# A helical minibinder against a BadM/Rrf2 family regulator

The starting design is a 63-residue minibinder whose two helices lie against a BadM/Rrf2 family transcriptional regulator from Marinilabiliaceae. All structures and binding effects described here are model predictions, and experiments might show otherwise.

Target sequence: MKFSKRVYYGLVFLMQLHYTWPSYKTVKELAESDGLPHKFLEGIAADLRKGGFIDVKRGSMGGYRLAKTLKEISLLDVILCLEVDWGHNEKIETREVNASDKQMIITEFLNDTSESIKKVLSEIFLDSLPQRYSGDDSIMYYI

Starting binder sequence: SDEEIEEEFEEEAAEFQAAVDEFLRAKRENENGGLDESVLSRLARIIDMFDYFFDFADDYLNS

Modelled complex:
């Protein structure tokens, strides 16, 4: 499963706010690419604020800044915050009447592997990531 | 056959779990908390294996 463009830019956004703290910075001031609509980046910021990762200050001197340190934010936290459907495909009920033994085994394995990957992602914090993740989405697999 | 598919799936599941265990062990032994090339390479392998398994299981259960 590749990280979506949303997750990638969310990670970049949070890591950039580390270097601007304690200042509040707007999406426009933090944007590194002309290829994305500001509305897309504002949507990411809104979700990150709702998740408690960033603070907002309103007004002409306002913007966003980190609400918690990078060492307090895991990869899993960001994925679950920005990928609403990420965990939904894994929960197939194994209690179907007349479910075959193979369906039960495969469903149980799918749930177990999903929990294992979540555990891996929950133990990687943003302060441990290399600072130079930009450009190619396939590089994000190796964070 | 269904037995061949189940056996193959169980073998892949065990391989995936072994890869996860190796990653977690390697990360705990790394003083930089998962920054070295070996730990990152293991993470990339786990993500690729998960993506393969999810697609395989999804195809089987929903086809």

Both binder helices follow the largely helical stretch of the target from K102 to I124. Binder F9, A13, F16, V20 and F23 in helix 1, with I46, F50, F53 and F54 in helix 2, cover a mostly nonpolar strip that includes target I106, F109, L110, T113, I117 and V120. At one end, binder D2 forms a salt bridge with target K102. At the other, binder K27 and L43 meet target I124. All mutations are in the binder, as is any residue not identified as the target's.

## The nonpolar strip and its borders

The first mutant combines L40F and L61F. In the starting design, L40 grazes target Y142, while L61 rests on target Q103 and I106. The mutant ranks lower, so the starting design remains the current lead. No reliable binding arrangement emerges, and the loss cannot be assigned to either phenylalanine.

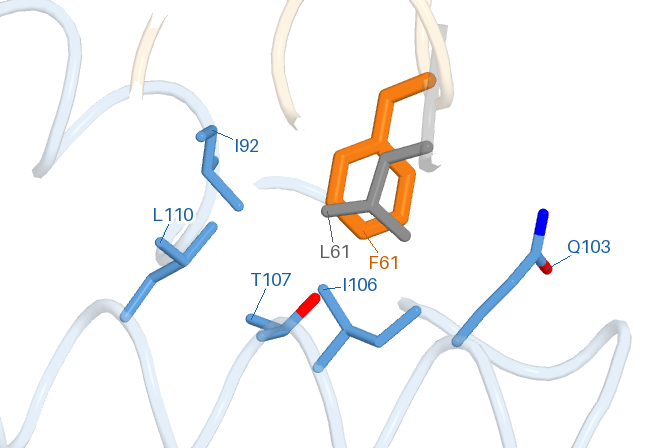
L61F is shown with the old side chain in gray, the new one in orange, and target I92, Q103, I106, T107 and L110 in blue. Each close-up shows one of several predicted models, with close polar atoms joined by dashes; the text follows the consensus of the predictions, so the two can differ.

K27I and F53Y alter a lysine that contacts target E123 and I124, hydrogen bonding to the backbone of the former, and a phenylalanine lying against target F109. Predicted binding is weaker, and the binder's placement is uncertain. Losing the lysine's reach or adding a hydroxyl beside a nonpolar surface could each contribute.

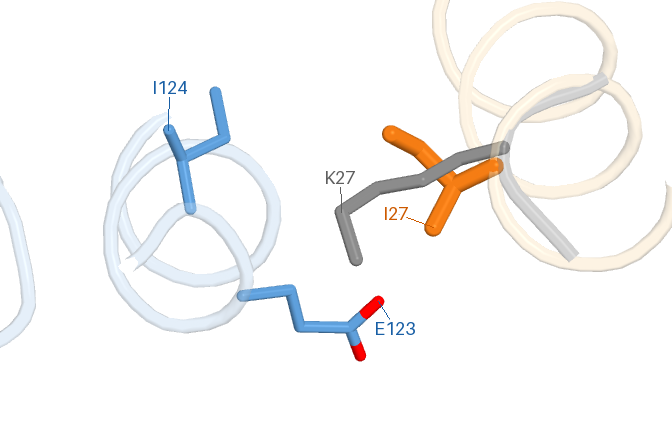
K27I is overlaid on the earlier design's pose beside target E123 and I124.

G33L and D48N change a loop glycine that brushes target S128 and an aspartate in marginal contact with target Y141. This mutant is a poorer predicted binder and has no well-defined position on the target. Such light contacts do not explain the result, although leucine might restrict a loop shape that glycine permits.

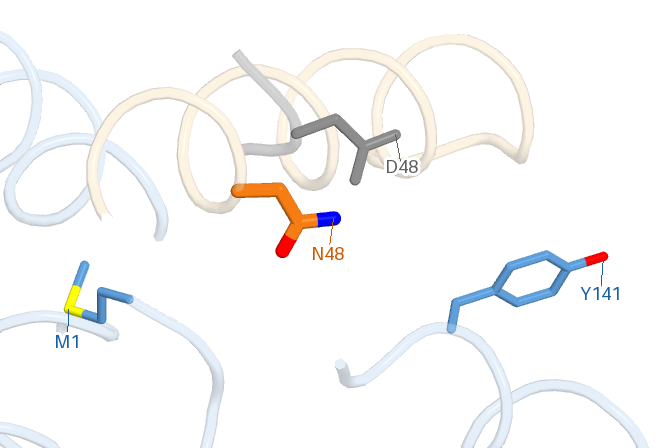
D48N is shown with target M1 and Y141.

L43W replaces a leucine seated on target I124, and the accompanying D48T again replaces the aspartate near target Y141. The pair ranks far worse, with no dependable model of the complex. Tryptophan may be too bulky for the leucine's space, and the β-branched threonine may also destabilize helix 2.

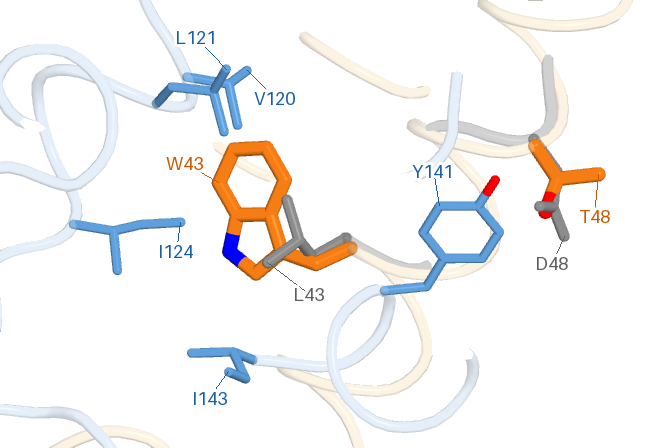
L43W and D48T are overlaid on the earlier design's pose with target V120, L121, I124, Y141 and I143.

E10R reverses a charge at the fringe of target I105, while F50L removes a ring spanning target T113, S114 and I117. The mutant is predicted to bind more weakly, leaving the starting design in place. Its contacts cannot be read with confidence, but leucine plausibly covers less of the target helix than phenylalanine does.

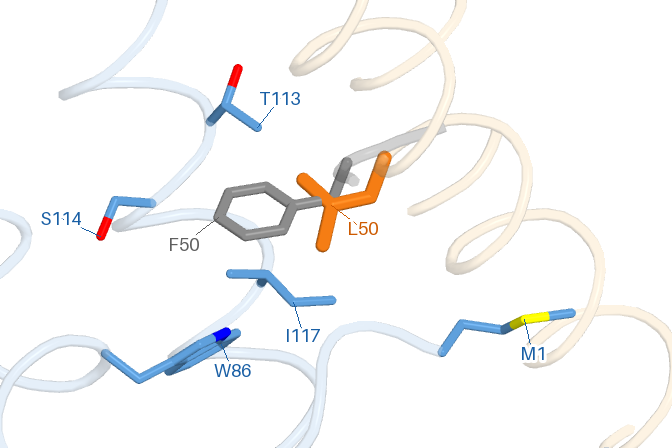
F50L appears among target M1, W86, T113, S114 and I117.

V20F enlarges a residue lying on target S116 and V120, and F53L shrinks one lying on target F109. This mutant ranks higher and becomes the current lead, with both mutations carried forward. F20 keeps the valine's partners, whereas L53 only skims target F109 and L110. Elsewhere, F9 and F50 gain contact with target L110, and L43 with target L121. D2 no longer presses on target K102, nor F23 on target I124, and Q17 loses its hydrogen bond to target S116. Redistributing bulk may let the helices settle more favorably, though neither mutation can be credited alone.

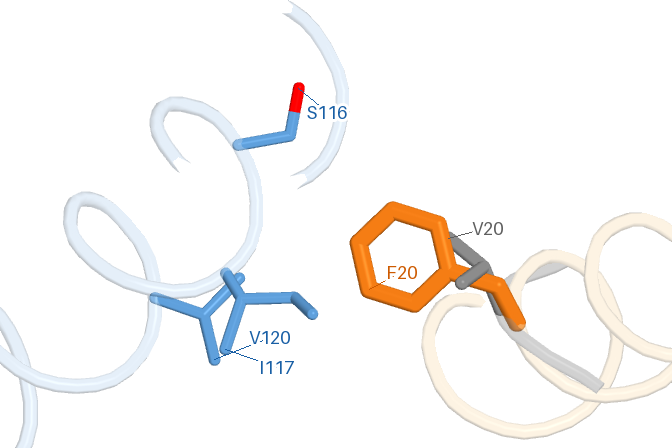
V20F is shown by target S116, I117 and V120, with the old binder overlaid on the new pose.

E10Y replaces a glutamate that now grazes target K102, and F20L replaces the new ring over target S116 and V120. Predicted binding is weaker than for the current lead. Y10 makes only glancing contact with target K102, I105 and I106, and L20 has no persistent partner. This suggests that leucine fits the site less well than phenylalanine, although the tyrosine may share responsibility.

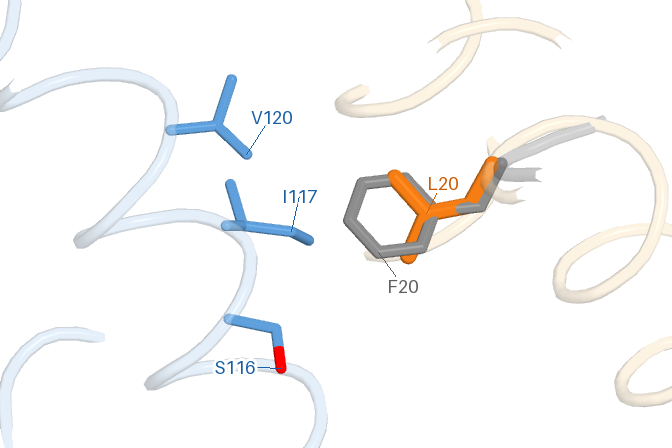
F20L is shown facing target S116, I117 and V120.

## The interface rim and the face of helix 2

L24I and D48E are conservative mutations of residues that lightly touch target V120 and K2, respectively. The ranking is essentially unchanged, and neither is retained. I24 still brushes target V120, while E48 has no lasting contact. N62 gains contact with target R95 as Y60 loses it with target I106. Both mutated sites seem peripheral enough to accept a similar side chain.

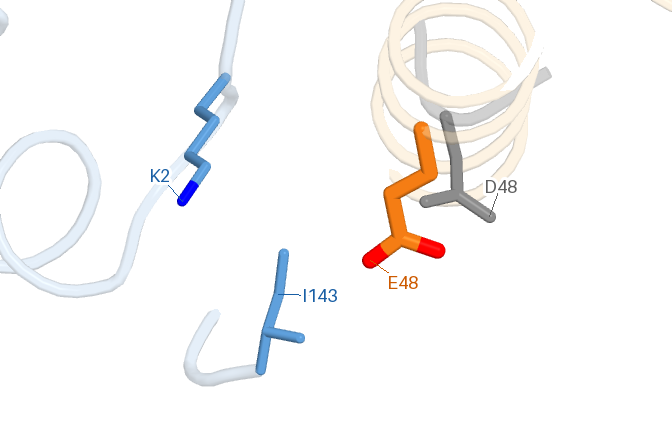
D48E is shown with target K2 and I143.

E6D shortens an acidic side chain resting on target K102, and K27M removes the charge from one resting on target I124. The combination ranks worse. Both new residues keep those partners, but F9 loses contact with target L110. That small loss of nonpolar packing may matter, since the contacts at the mutated sites offer no explanation.

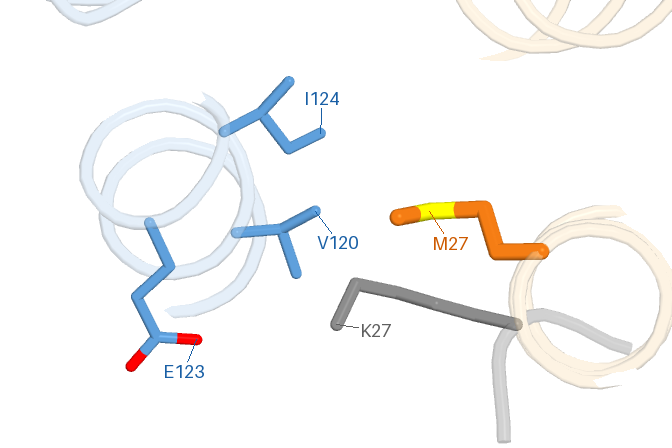
K27M is shown beside target V120, E123 and I124.

E10S and L61T put small polar residues in place of the glutamate bordering target K102 and the leucine against target Q103. The result is a poorer predicted binder. S10 makes no sustained contact, while T61 still meets target Q103. Both replacements favor helices less than the originals, and threonine offers less nonpolar surface, either of which could account for the decline.

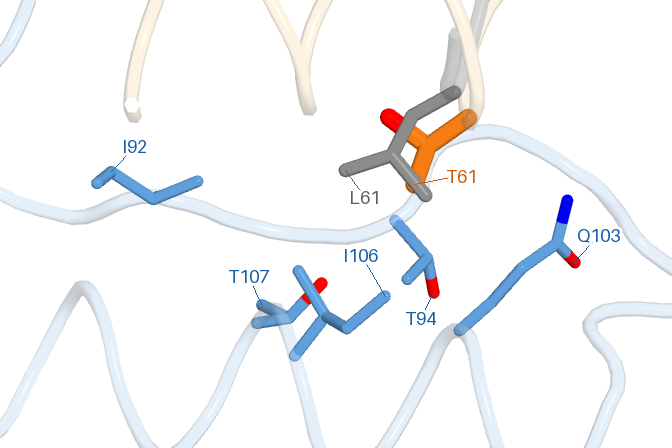
L61T appears among target I92, T94, Q103, I106 and T107.

F50Y adds a hydroxyl to the ring covering target L110, T113, S114 and I117, while Y60F removes one from the ring on target I106. Predicted binding is about the same, and the current lead stands. Both rings keep their partners, and Y50 adds a hydrogen bond to the backbone of target L110. That bond may merely repay the cost of taking the hydroxyl out of water.

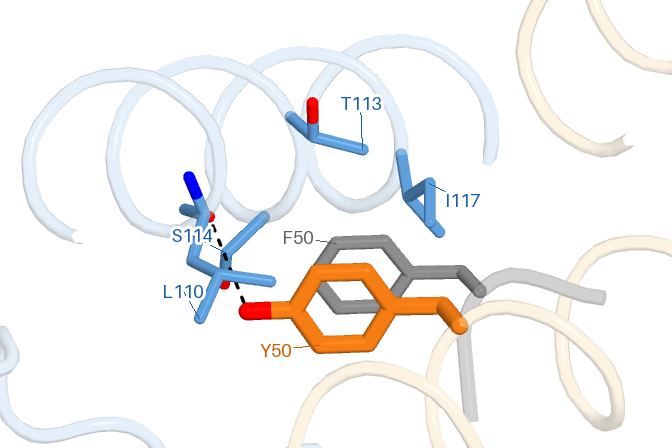
F50Y is shown against target L110, T113, S114 and I117.

L40Y and F54L act on separate patches: in the current lead, L40 lies against target L129, P130 and Y141, and F54 against target I92. The mutant ranks about level and is not kept. Y40 contacts target L129 and Y142, L54 contacts target L110, and F20 gains target I117. The binder appears to trade contacts of similar worth, although opposing effects could also cancel.

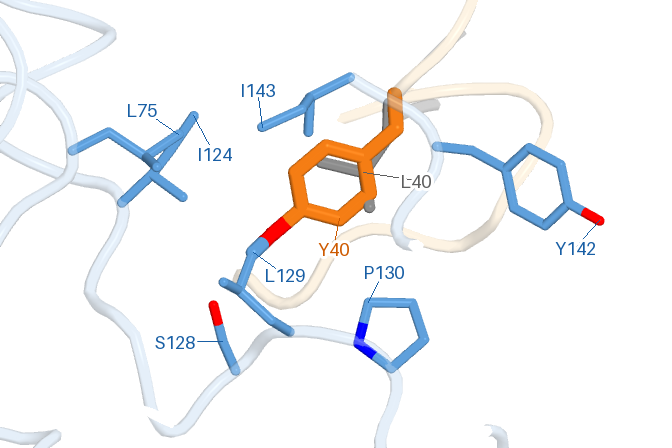
L40Y is shown with target residues including L129, P130, Y142 and I143.

L40F, at the leucine touching target L129, P130 and Y141, is now paired with I46V, which trims a residue on target I117. This mutant is predicted to bind more tightly, and both mutations pass into the current lead. F40 lies among target F3, L129, P130 and I143, V46 has no stable contact, and F54 gains target N89. The ring's fit in this nonpolar patch is a plausible cause, but it is not tested alone. L40F ranks lower when combined with L61F in the starting design, so any benefit appears to depend on the rest of the binder.

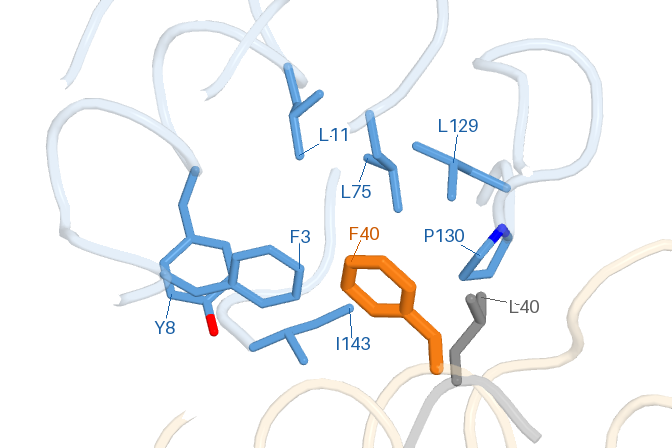
L40F appears among target F3, Y8, L11, L75, L129, P130 and I143.

## The region around target I124 to R132 and sites along the strip

E37D shortens a glutamate that skims target P130 and R132, while L61M replaces the leucine on target Q103. Predicted binding hardly changes, and the current lead is kept. D37 forms a salt bridge with target R132, and M61 reaches target Q103, I106 and T107. The added contacts may bring little because water competes for charged groups and a flexible methionine is costly to immobilize.

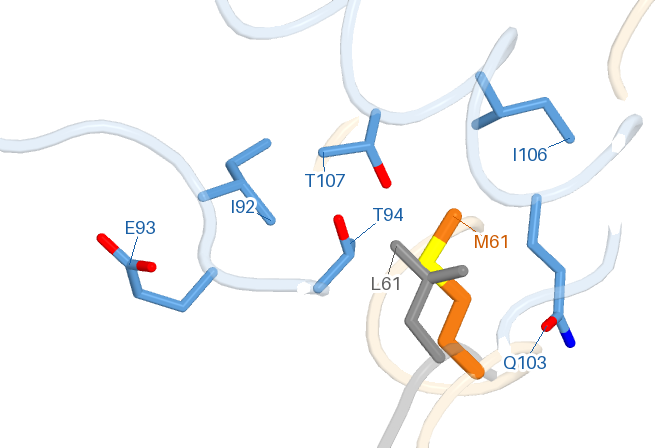
L61M is shown with target I92, E93, T94, Q103, I106 and T107.

A13L enlarges the alanine against target F109, and E37K reverses the charge near target P130 and R132. The mutant ranks lower. L13 still touches target F109, and K37 meets target Y142. E6 gains a salt bridge to target K102, and N62 hydrogen bonds to the backbone of target E93 and R95. However, F9, F54 and Y60 lose contact with target F109, N89 and Q103, respectively. Leucine may crowd F9 away from its partner, and lysine may be repelled by target R132.

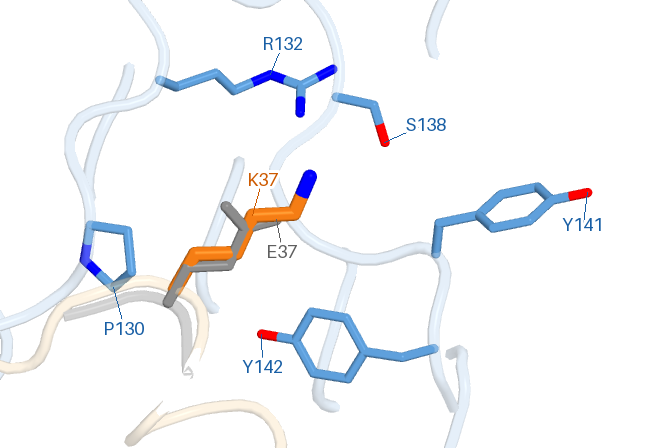
E37K is shown with target P130, R132, S138, Y141 and Y142.

E37G and L53A cut back residues in light contact with the target, E37 at target P130 and R132 and L53 at target F109 and L110. Predicted binding is far weaker. G37 still grazes target P130, A53 has no consistent partner, and F54 loses target N89. Meanwhile, A57 gains target L110 and E6 forms a salt bridge with target K102. These shifts hardly explain so large a drop. Glycine may weaken helix 2, and alanine may leave a gap in the binder's own packing.

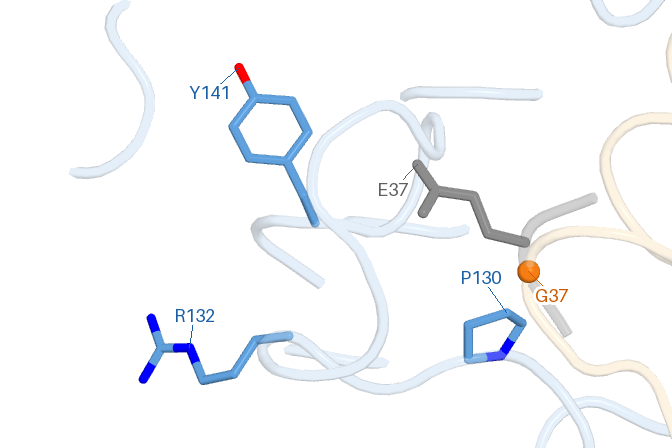
E37G is shown with target P130, R132 and Y141.

K27W and A44V enlarge the lysine resting on target I124 and the alanine against target F3. The mutant is a better predicted binder and replaces the current lead. W27 extends across target V120, E123 and I124, while V44 stays on target F3. The broad indole may cover this surface better than isoleucine or methionine, both of which occur here in lower-ranking mutants. Valine may also fill its site more fully, and the two contributions are not separated.

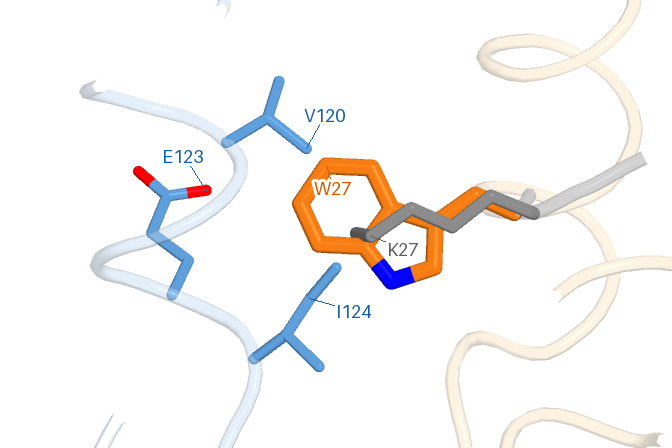
K27W is shown beside target V120, E123 and I124.

## The interface as a whole

The best design carries V20F, K27W, L40F, A44V, I46V and F53L. It ranks far higher than the starting design, and its interface is predicted with confidence.

Final binder sequence: SDEEIEEEFEEEAAEFQAAFDEFLRAWRENENGGLDESVFSRLVRVIDMFDYLFDFADDYLNS

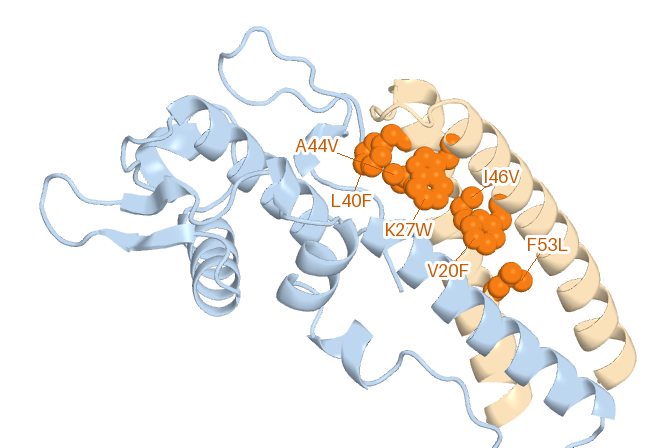
The final complex is shown with the target in pale blue, the binder in pale orange, and side chains that differ from the start as orange spheres.

The predictions favor extended nonpolar coverage of the target helix. Binder F9 covers target I106, F109 and L110, while F16, F20, F23 and F50 continue along target T113, I117 and V120, and W27 carries the surface to target I124. A second patch, around target F3, L121, L129 and P130, takes binder F40, L43, V44 and I47. Polar contacts lie at the edges, where E10 pairs with target K102, L35 hydrogen bonds to the backbone of target S128, and N62 to that of target E93 and R95.

Because the mutations come in pairs, preferences at single positions are inferences. The predictions favor aromatic side chains at binder positions 20, 27, 40 and 50, leucine at 43, 53 and 61, and compact nonpolar residues at 13, 44 and 46. Tyrosine at 50 and methionine at 61 appear tolerated, as does either acidic residue at 37 and 48. They disfavor mutants with tryptophan at 43, leucine at 13, 20 or 50, alanine at 53, or lysine or glycine at 37. An added hydrogen bond or salt bridge does not ensure stronger predicted binding, which seems to depend more on well-fitted nonpolar side chains held on stable helices.